# Mutations in a nanobody modelled against an Acetobacteraceae DNA glycosylase

The binder covered a surface made mostly of β-strands, with a few neighbouring loops, on a DNA-formamidopyrimidine glycosylase family protein from Acetobacteraceae. It was a 120-residue nanobody (VHH), and the target sequence may represent a single domain. All structures were computed, and every effect on binding is a prediction drawn from them, not a measurement.

Target sequence: MPELPEVETVMRGMRVHLEGHTISHASTHHTGLRWPFPPGLAKALSGRRVGGFARRGKYILITLSGGMVALLHLGMSGRIVLSRPDADEPVAPPARPAHLVIETRAGARCGLVDPRRFGMVDLV

Starting nanobody: QVQLQESGGGLVQPGGSLRLSCTASESLSNFFVIGWYRQISGKERELVARIDLINGSTDYSDSVKGRFTITRDNTKNTVYLQMNSLKRGDTAVYYCNAVFLRGRRLRQIWGQGTQVTVSS

Backbone model:
Amino acid sequence: MPELPEVETVMRGMRVHLEGHTISHASTHHTGLRWPFPPGLAKALSGRRVGGFARRGKYILITLSGGMVALLHLGMSGRIVLSRPDADEPVAPPARPAHLVIETRAGARCGLVDPRRFGMVDLV
Amino acid sequence: QVQLQESGGGLVQPGGSLRLSCTASESLSNFFVIGWYRQISGKERELVARIDLINGSTDYSDSVKGRFTITRDNTKNTVYLQMNSLKRGDTAVYYCNAVFLRGRRLRQIWGQGTQVTVSS
Repeated sequence: MPELPEVETVMRGMRVHLEGHTISHASTHHTGLRWPFPPGLAKALSGRRVGGFARRGKYILITLSGGMVALLHLGMSGRIVLSRPDADEPVAPPARPAHLVIETRAGARCGLVDPRRFGMVDLV
Repeated sequence: QVQLQESGGGLVQPGGSLRLSCTASESLSNFFVIGWYRQISGKERELVARIDLINGSTDYSDSVKGRFTITRDNTKNTVYLQMNSLKRGDTAVYYCNAVFLRGRRLRQIWGQGTQVTVSS
């Protein structure tokens, strides 16, 4: 319960950067988090328009064009690093590589950084 | 297994109204979202309306805003799509869609679809 306001804040930040935008590129580092990434995750995300966001507890749901949906859970150590396409000062890169990166055609970047890999990513 | 039962489709004249129903086989509280998609012949399935079952917020495609309303009745495990001021371009198969977590896996299910035909 004490982490729910943080997850809501994270989801709202992601919405600002991603909603209504088309994913130009996605990439992953390592084979997964708590569980393996869905096969072909980065390829499946590419070209999808981000339709919207919902939250259930600590889970963030992302709806995508064509009826596809993604799920994120940040676990204990996961965080989202966001940058805007027109930022004069780029956000400093995280100390560790992002485990999932999503970039939009407008140049926004969203990175999931989860050093302990207790989080989760799923796609259907 | 979770199932979705759709009803309410049919033939209607332009300017008319229909109400679609989607009844889930379990409590609506078990889902993240329920929504309506449509498939216009020859096109990709597209979002029409979606309701977040946790906070009640709704989303609509631009083509239906102001004409369609998505609502729910938790006591009947049912989500409704009220479709007003129907246009010939609304002719499609309409699908109910539910998204939920079962175990550690995200699940997405679809109803069988219901035909809506807007024709004079």

Residues are numbered sequentially along each chain, without an antibody numbering scheme. In the starting model, the binder's CDR1 loop lay against target Arg56, Tyr59, Leu61 and Leu71, while CDR2 reached Arg56 and Thr63. CDR3 covered a stretch that included target Trp35, Val69, Asp122 and Val124, and framework residues met target Gly66 and Gly67.

## Trial 1: S57R and R105Q

Together, S57R in CDR2 and R105Q in CDR3 gave a predicted gain over the starting design. Binder Ser57 had made no lasting contact, whereas Arg57 formed a salt bridge with target Glu19 and lay against Arg15, despite their shared positive charge. Binder Gln105 only grazed target Asp122, giving up the salt bridge made by Arg105. The new charge pair may have outweighed the old, but neither mutation was tested alone. Both were carried forward.

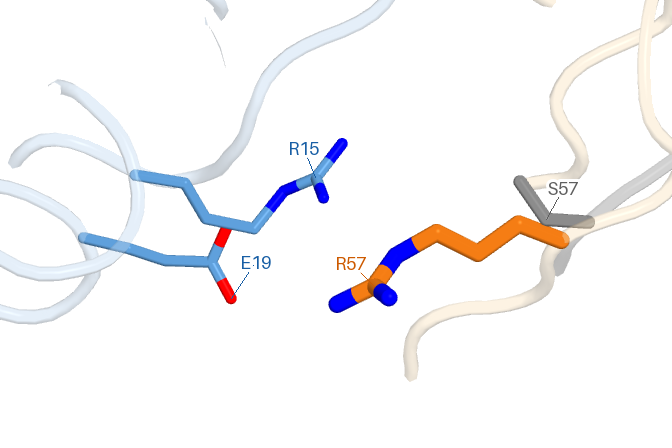
S57R beside target Arg15 and Glu19, with the old side chain in gray, the new one in orange and target residues in blue. Only one of the repeated predictions is pictured each time, with dashes for its possible hydrogen bonds; the text goes by what most predictions agree on, which may be fewer bonds.

## Trial 2: F32L

F32L in CDR1 caused a large predicted loss against the best design so far. Binder Phe32 had rested against target Arg55, Arg56, Tyr59, Leu61 and Leu71, a patch whose nonpolar surfaces can accommodate a flat ring. The leucine variant could not be placed reliably on the target, so its contacts offered no explanation. Phe32 was retained.

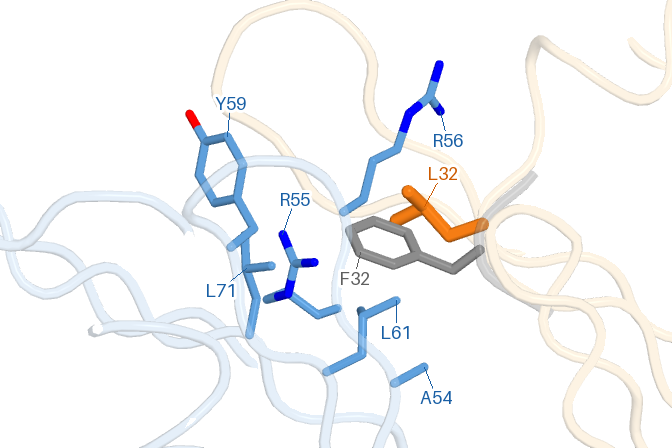
F32L with target Ala54, Arg55, Arg56, Tyr59, Leu61 and Leu71.

## Trial 3: F31L

Predicted binding was reduced by F31L in CDR1. Binder Phe31 had only brushed target Arg56, and Leu31 made a backbone hydrogen bond to it. However, the adjacent binder Phe32 lost contact with target Arg55, Tyr59 and Leu71, suggesting that the cost lay in repositioning a neighbour. The mutation was not kept.

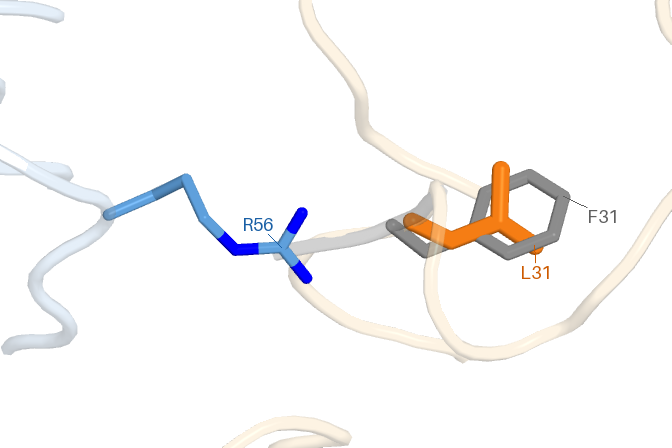
F31L near target Arg56.

## Trial 4: I34V

I34V in CDR1 left predicted binding essentially unchanged. Neither isoleucine nor valine at this binder position made a persistent contact with the target, and removing one methyl group appeared to be tolerated. The best design so far kept Ile34.

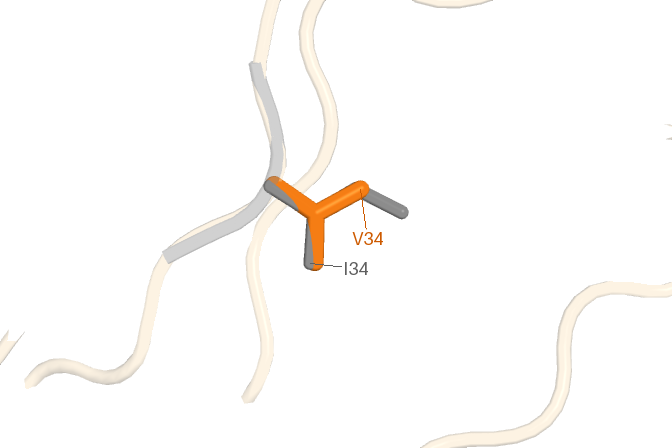
I34V, with no target residue near enough to be shown.

## Trial 5: Q108I

The predicted effect of Q108I in CDR3 was strongly negative. Binder Gln108 had formed a hydrogen bond with the backbone of target Gly67, which an isoleucine side chain cannot do. Losing that bond may have contributed, although the variant yielded no dependable binding geometry to examine. Gln108 stayed.

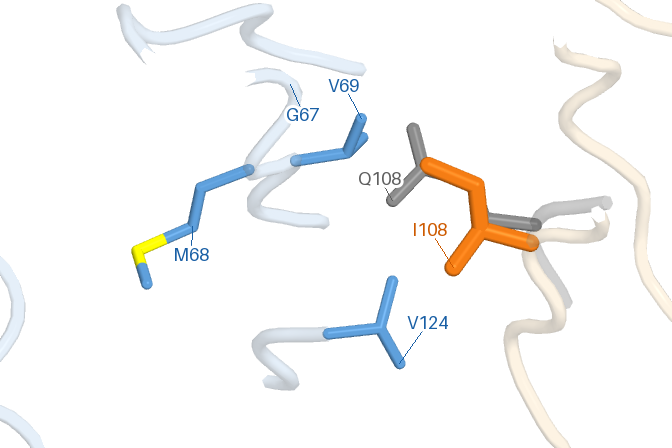
Q108I with target Gly67, Met68, Val69 and Val124.

## Trial 6: N30D

N30D in CDR1 produced neither a clear predicted gain nor a loss. Binder Asn30 had made a backbone hydrogen bond to target Arg56, whereas Asp30 made only marginal contact with it. The added negative charge formed no salt bridge with the arginine, and the mutation was set aside.

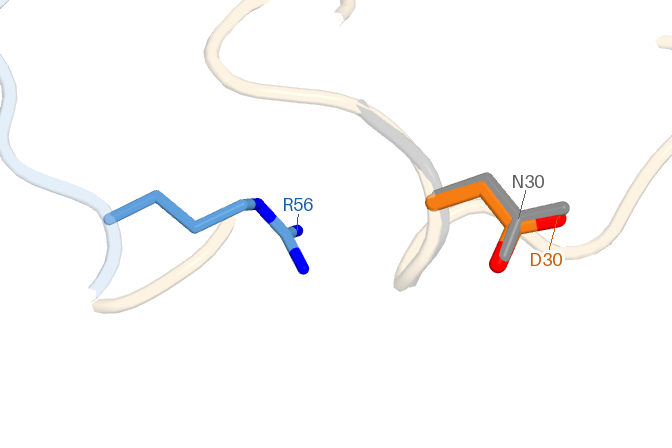
N30D near target Arg56.

## Trial 7: D52M and T58L

With D52M and T58L, both in CDR2, predicted binding stayed about level. Binder Asp52 had skimmed target Phe53, Ala54 and Arg55, while Met52 settled against Gly52, Phe53, Ala54, Leu61 and Thr63. Binder position 58 stayed clear of the target as either residue.

The nanobody also moved, adding hydrogen bonds to the target backbone at Leu64 and Gly67 but losing CDR1 contacts with target Arg55, Tyr59 and Leu61. The more extensive CDR2 contact brought no net predicted benefit, and the pair was not adopted.

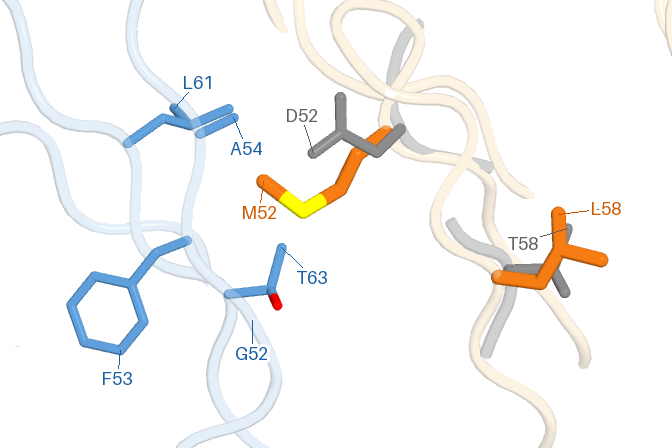
D52M and T58L with target Gly52, Phe53, Ala54, Leu61 and Thr63, the old binder overlaid on the new pose.

## Trial 8: F32V

F32V in CDR1 made little difference to predicted binding. Binder Val32 kept the contact with target Leu61 and added Val69, but gave up the other partners of Phe32. Binder Leu101 now reached target Arg56, perhaps compensating in part, while binder Arg50 lost its hydrogen bond to target Thr63. Because the smaller valine was tolerated, reduced size alone could not explain the earlier leucine result. Phe32 remained in place.

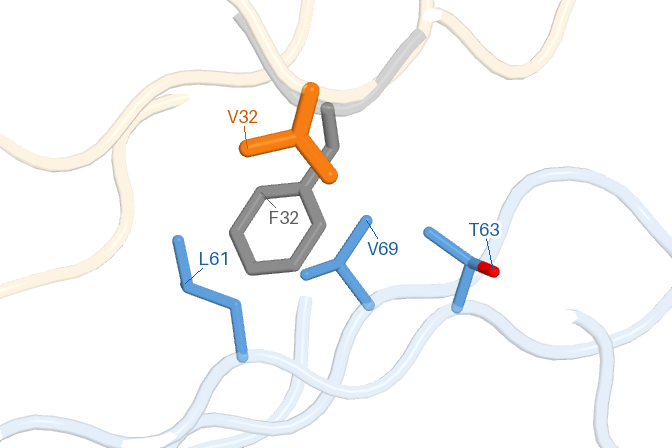
F32V with target Leu61, Thr63 and Val69, the old binder overlaid on the new pose.

## Trial 9: S29L and R50K

Combining S29L in CDR1 with R50K in CDR2 led to a predicted loss. Binder Leu29 made a backbone hydrogen bond to target Arg56, which Ser29 had only grazed in the best design so far. Binder Arg50 had lain against target Thr63 and hydrogen-bonded to it, but Lys50 merely brushed Gly51, Gly52, Phe53 and Thr63. Lysine keeps the charge without arginine's broad array of hydrogen-bond donors, a plausible cause that this pairing could not isolate. Both mutations were dropped.

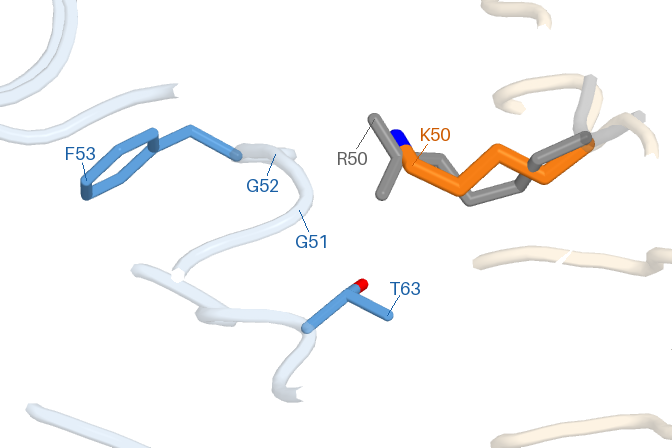
R50K with target Gly51, Gly52, Phe53 and Thr63.

## Trial 10: D52M

On its own, D52M in CDR2 improved predicted binding. In place of the glancing contacts of Asp52, binder Met52 again lay across target Gly52, Phe53, Ala54, Leu61 and Thr63. A flexible, nonpolar side chain probably suited this uncharged patch better than a short carboxylate.

As the nanobody shifted, its Arg50 gained a hydrogen bond to the backbone of target Leu64, and its Ile54 reached target Ala54 and Arg55. Binder Phe32 lost target Arg55 and Tyr59, and binder Val33 lost target Leu61. Comparison with trial 7 suggested that T58L had offset the benefit, for reasons the contacts did not reveal. D52M joined the best design so far.

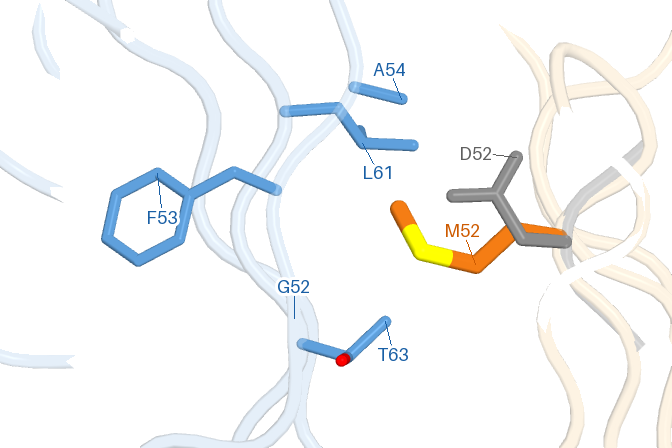
D52M with target Gly52, Phe53, Ala54, Leu61 and Thr63, the old binder overlaid on the new pose.

## Trial 11: S29G

Predicted binding was effectively the same after S29G in CDR1. Binder Ser29 and Gly29 each made a backbone hydrogen bond to target Arg56, consistent with an interaction that did not need the serine side chain. The design continued with Ser29.

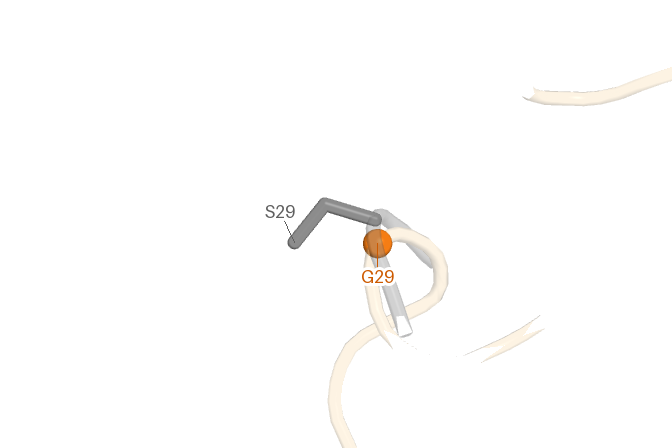
S29G, with no target residue within drawing distance.

## Trial 12: F31L

Tested in the design carrying Met52, F31L in CDR1 gave a predicted gain. Binder Phe31 had made a backbone hydrogen bond to target Arg56, while Leu31 scarcely met it, so direct contacts did not explain the result. In trial 3, the same mutation had pulled binder Phe32 away from target Arg55, Tyr59 and Leu71. Those contacts were already absent here, which may have removed its cost. F31L was carried forward.

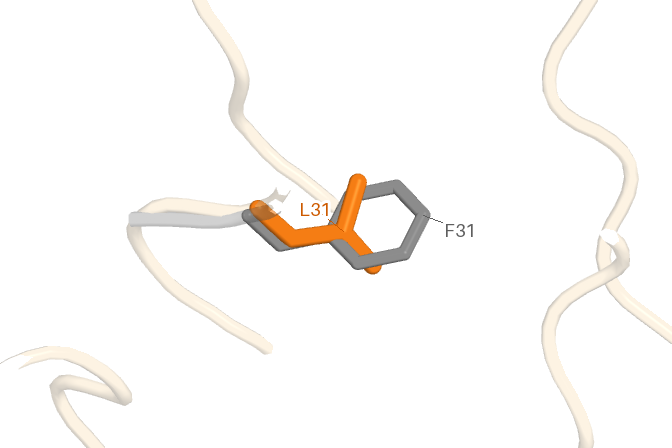
F31L, with no target residue close enough to appear.

## Trial 13: F32L

In the updated design, F32L in CDR1 had a negative predicted effect. Binder Leu32 contacted target Arg56 and Leu61 just as Phe32 had, leaving no obvious cause. The predicted loss was milder than in trial 2, and phenylalanine was kept.

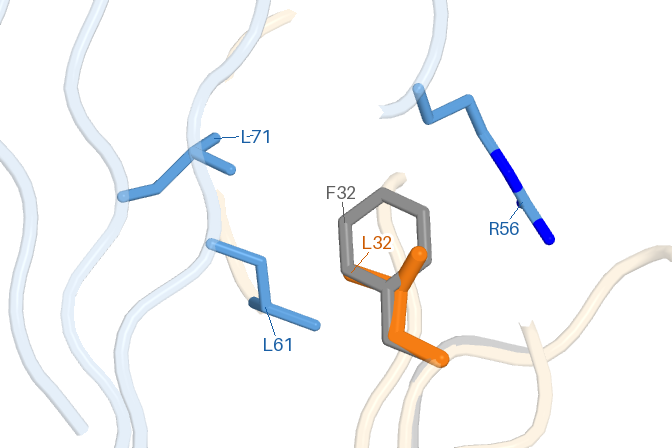
F32L with target Arg56, Leu61 and Leu71.

## Trial 14: F32L and I34V

Predicted binding was reduced when F32L and I34V were made together in CDR1. Binder position 32 still met target Arg56 and Leu61, and position 34 remained out of contact. The outcome resembled that of F32L alone, with no sign of rescue by valine. Neither mutation was retained.

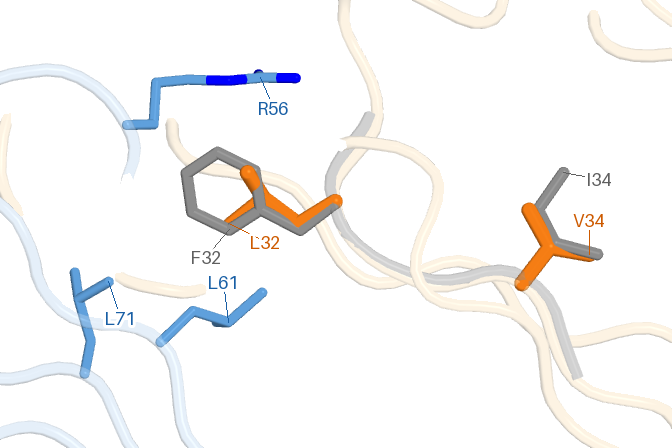
F32L and I34V with target Arg56, Leu61 and Leu71.

## Trial 15: F32Y and I54N

F32Y in CDR1 and I54N in CDR2 jointly produced a predicted loss. Binder Tyr32 left target Arg56, lay against Ala54, Leu61, Thr63 and Val69, and hydrogen-bonded to the Leu61 backbone. Binder Ile54 had covered target Ala54, Arg55 and Arg56, but the polar Asn54 met only Ala54.

Binder Met52 also lost target Phe53, Ala54 and Leu61. Tyrosine may have intruded on the methionine's patch, or asparagine may have loosened CDR2, but the two effects could not be separated. The best design so far was unchanged.

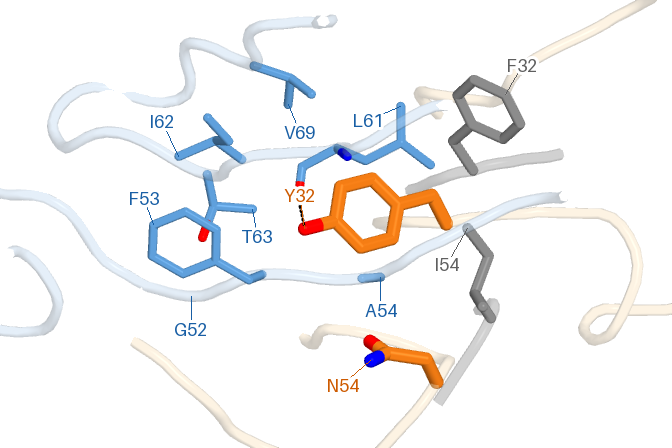
F32Y and I54N with target residues including Phe53, Ala54, Leu61, Thr63 and Val69.

## Trial 16: L31D

A large predicted loss followed L31D in CDR1. Binder Asp31 lay against target Arg56 and formed a salt bridge with it, where Leu31 had made only slight contact. At the same time, binder Ser29 lost its backbone hydrogen bond to target Arg56, and binder Phe32 lost both Arg56 and Leu61. The charge pair appeared to form at the expense of the surrounding loop contacts. Leu31 was kept.

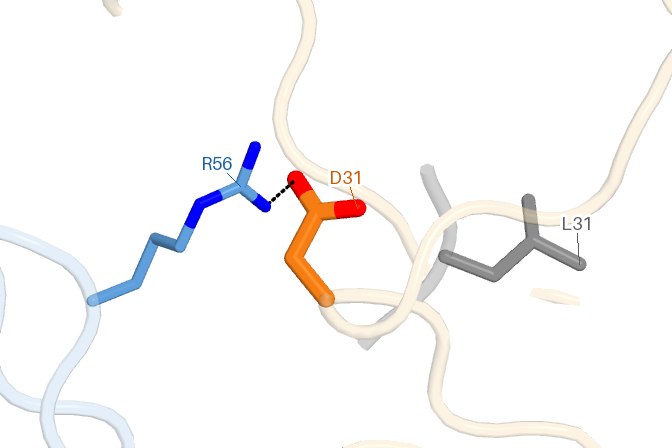
L31D beside target Arg56.

## Trial 17: R50E

R50E in CDR2 sharply reduced predicted binding. Binder Arg50 had rested on target Thr63 and hydrogen-bonded to the backbone at Leu64 and Met68. Glutamate reverses the charge and cannot normally donate hydrogen bonds to backbone carbonyls. This was a likely cause, though the variant's placement was too uncertain to confirm it. Arg50 was retained.

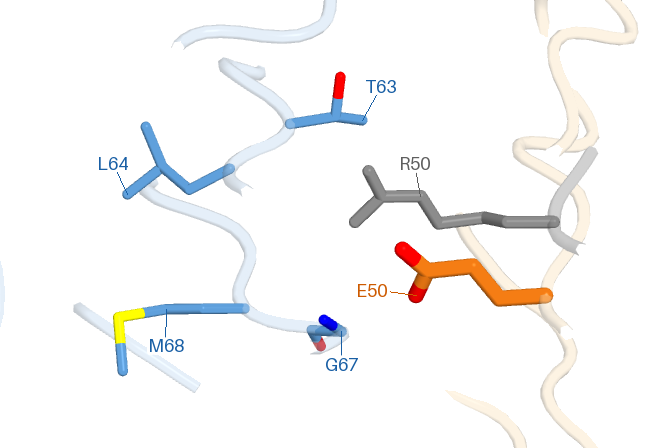
R50E with target Thr63, Leu64, Gly67 and Met68.

## The final design and the target's preferences

The best design overall came from trial 12 and carried F31L, D52M, S57R and R105Q. It showed a large predicted gain over the start, and its interface was modelled with confidence.

Final nanobody: QVQLQESGGGLVQPGGSLRLSCTASESLSNLFVIGWYRQISGKERELVARIMLINGRTDYSDSVKGRFTITRDNTKNTVYLQMNSLKRGDTAVYYCNAVFLRGRQLRQIWGQGTQVTVSS

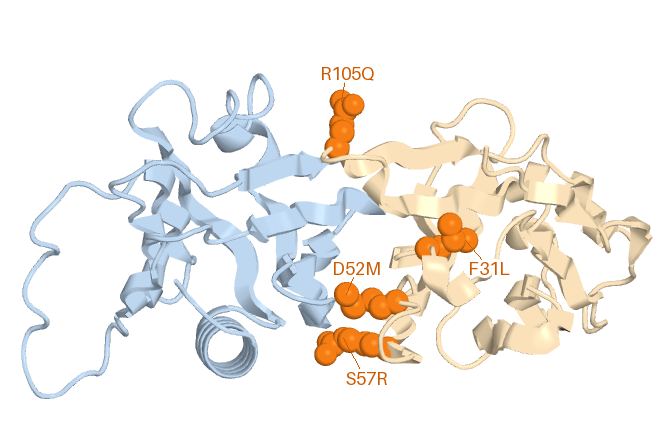
The final complex, with the target in pale blue, the binder in pale orange and side chains that differ from the start as orange spheres.

The predictions favored nonpolar side chains over the target's strands, with polar contacts around them. Binder Met52, on the patch from target Gly52 to Ala54 together with Leu61 and Thr63, had the most direct support, and binder Ile54 extended that coverage to target Arg55 and Arg56. Arginine was favored at binder position 50, where it could bond to the target backbone. Binder Arg57 paired with target Glu19, although its benefit was seen only alongside R105Q.

In CDR1, the predictions supported phenylalanine at position 32, against target Arg56 and Leu61, with valine tolerated in an earlier design. Leucine was preferred at position 31 only once Met52 was present. In CDR3, Val99, Leu101 and Leu106 covered nonpolar target residues including Tyr59, Val69, Leu71 and Val124, but these binder positions were never varied.

The predictions argued against leucine at binder position 32, aspartate at 31, glutamate at 50 and isoleucine at 108, as well as the pairs S29L with R50K and F32Y with I54N. Acidic residues near target Arg56 brought no predicted benefit, even when a salt bridge formed. Overall, the models favored filling the uncharged strand surface while preserving the neighbouring loop contacts and the hydrogen bonds to the target backbone.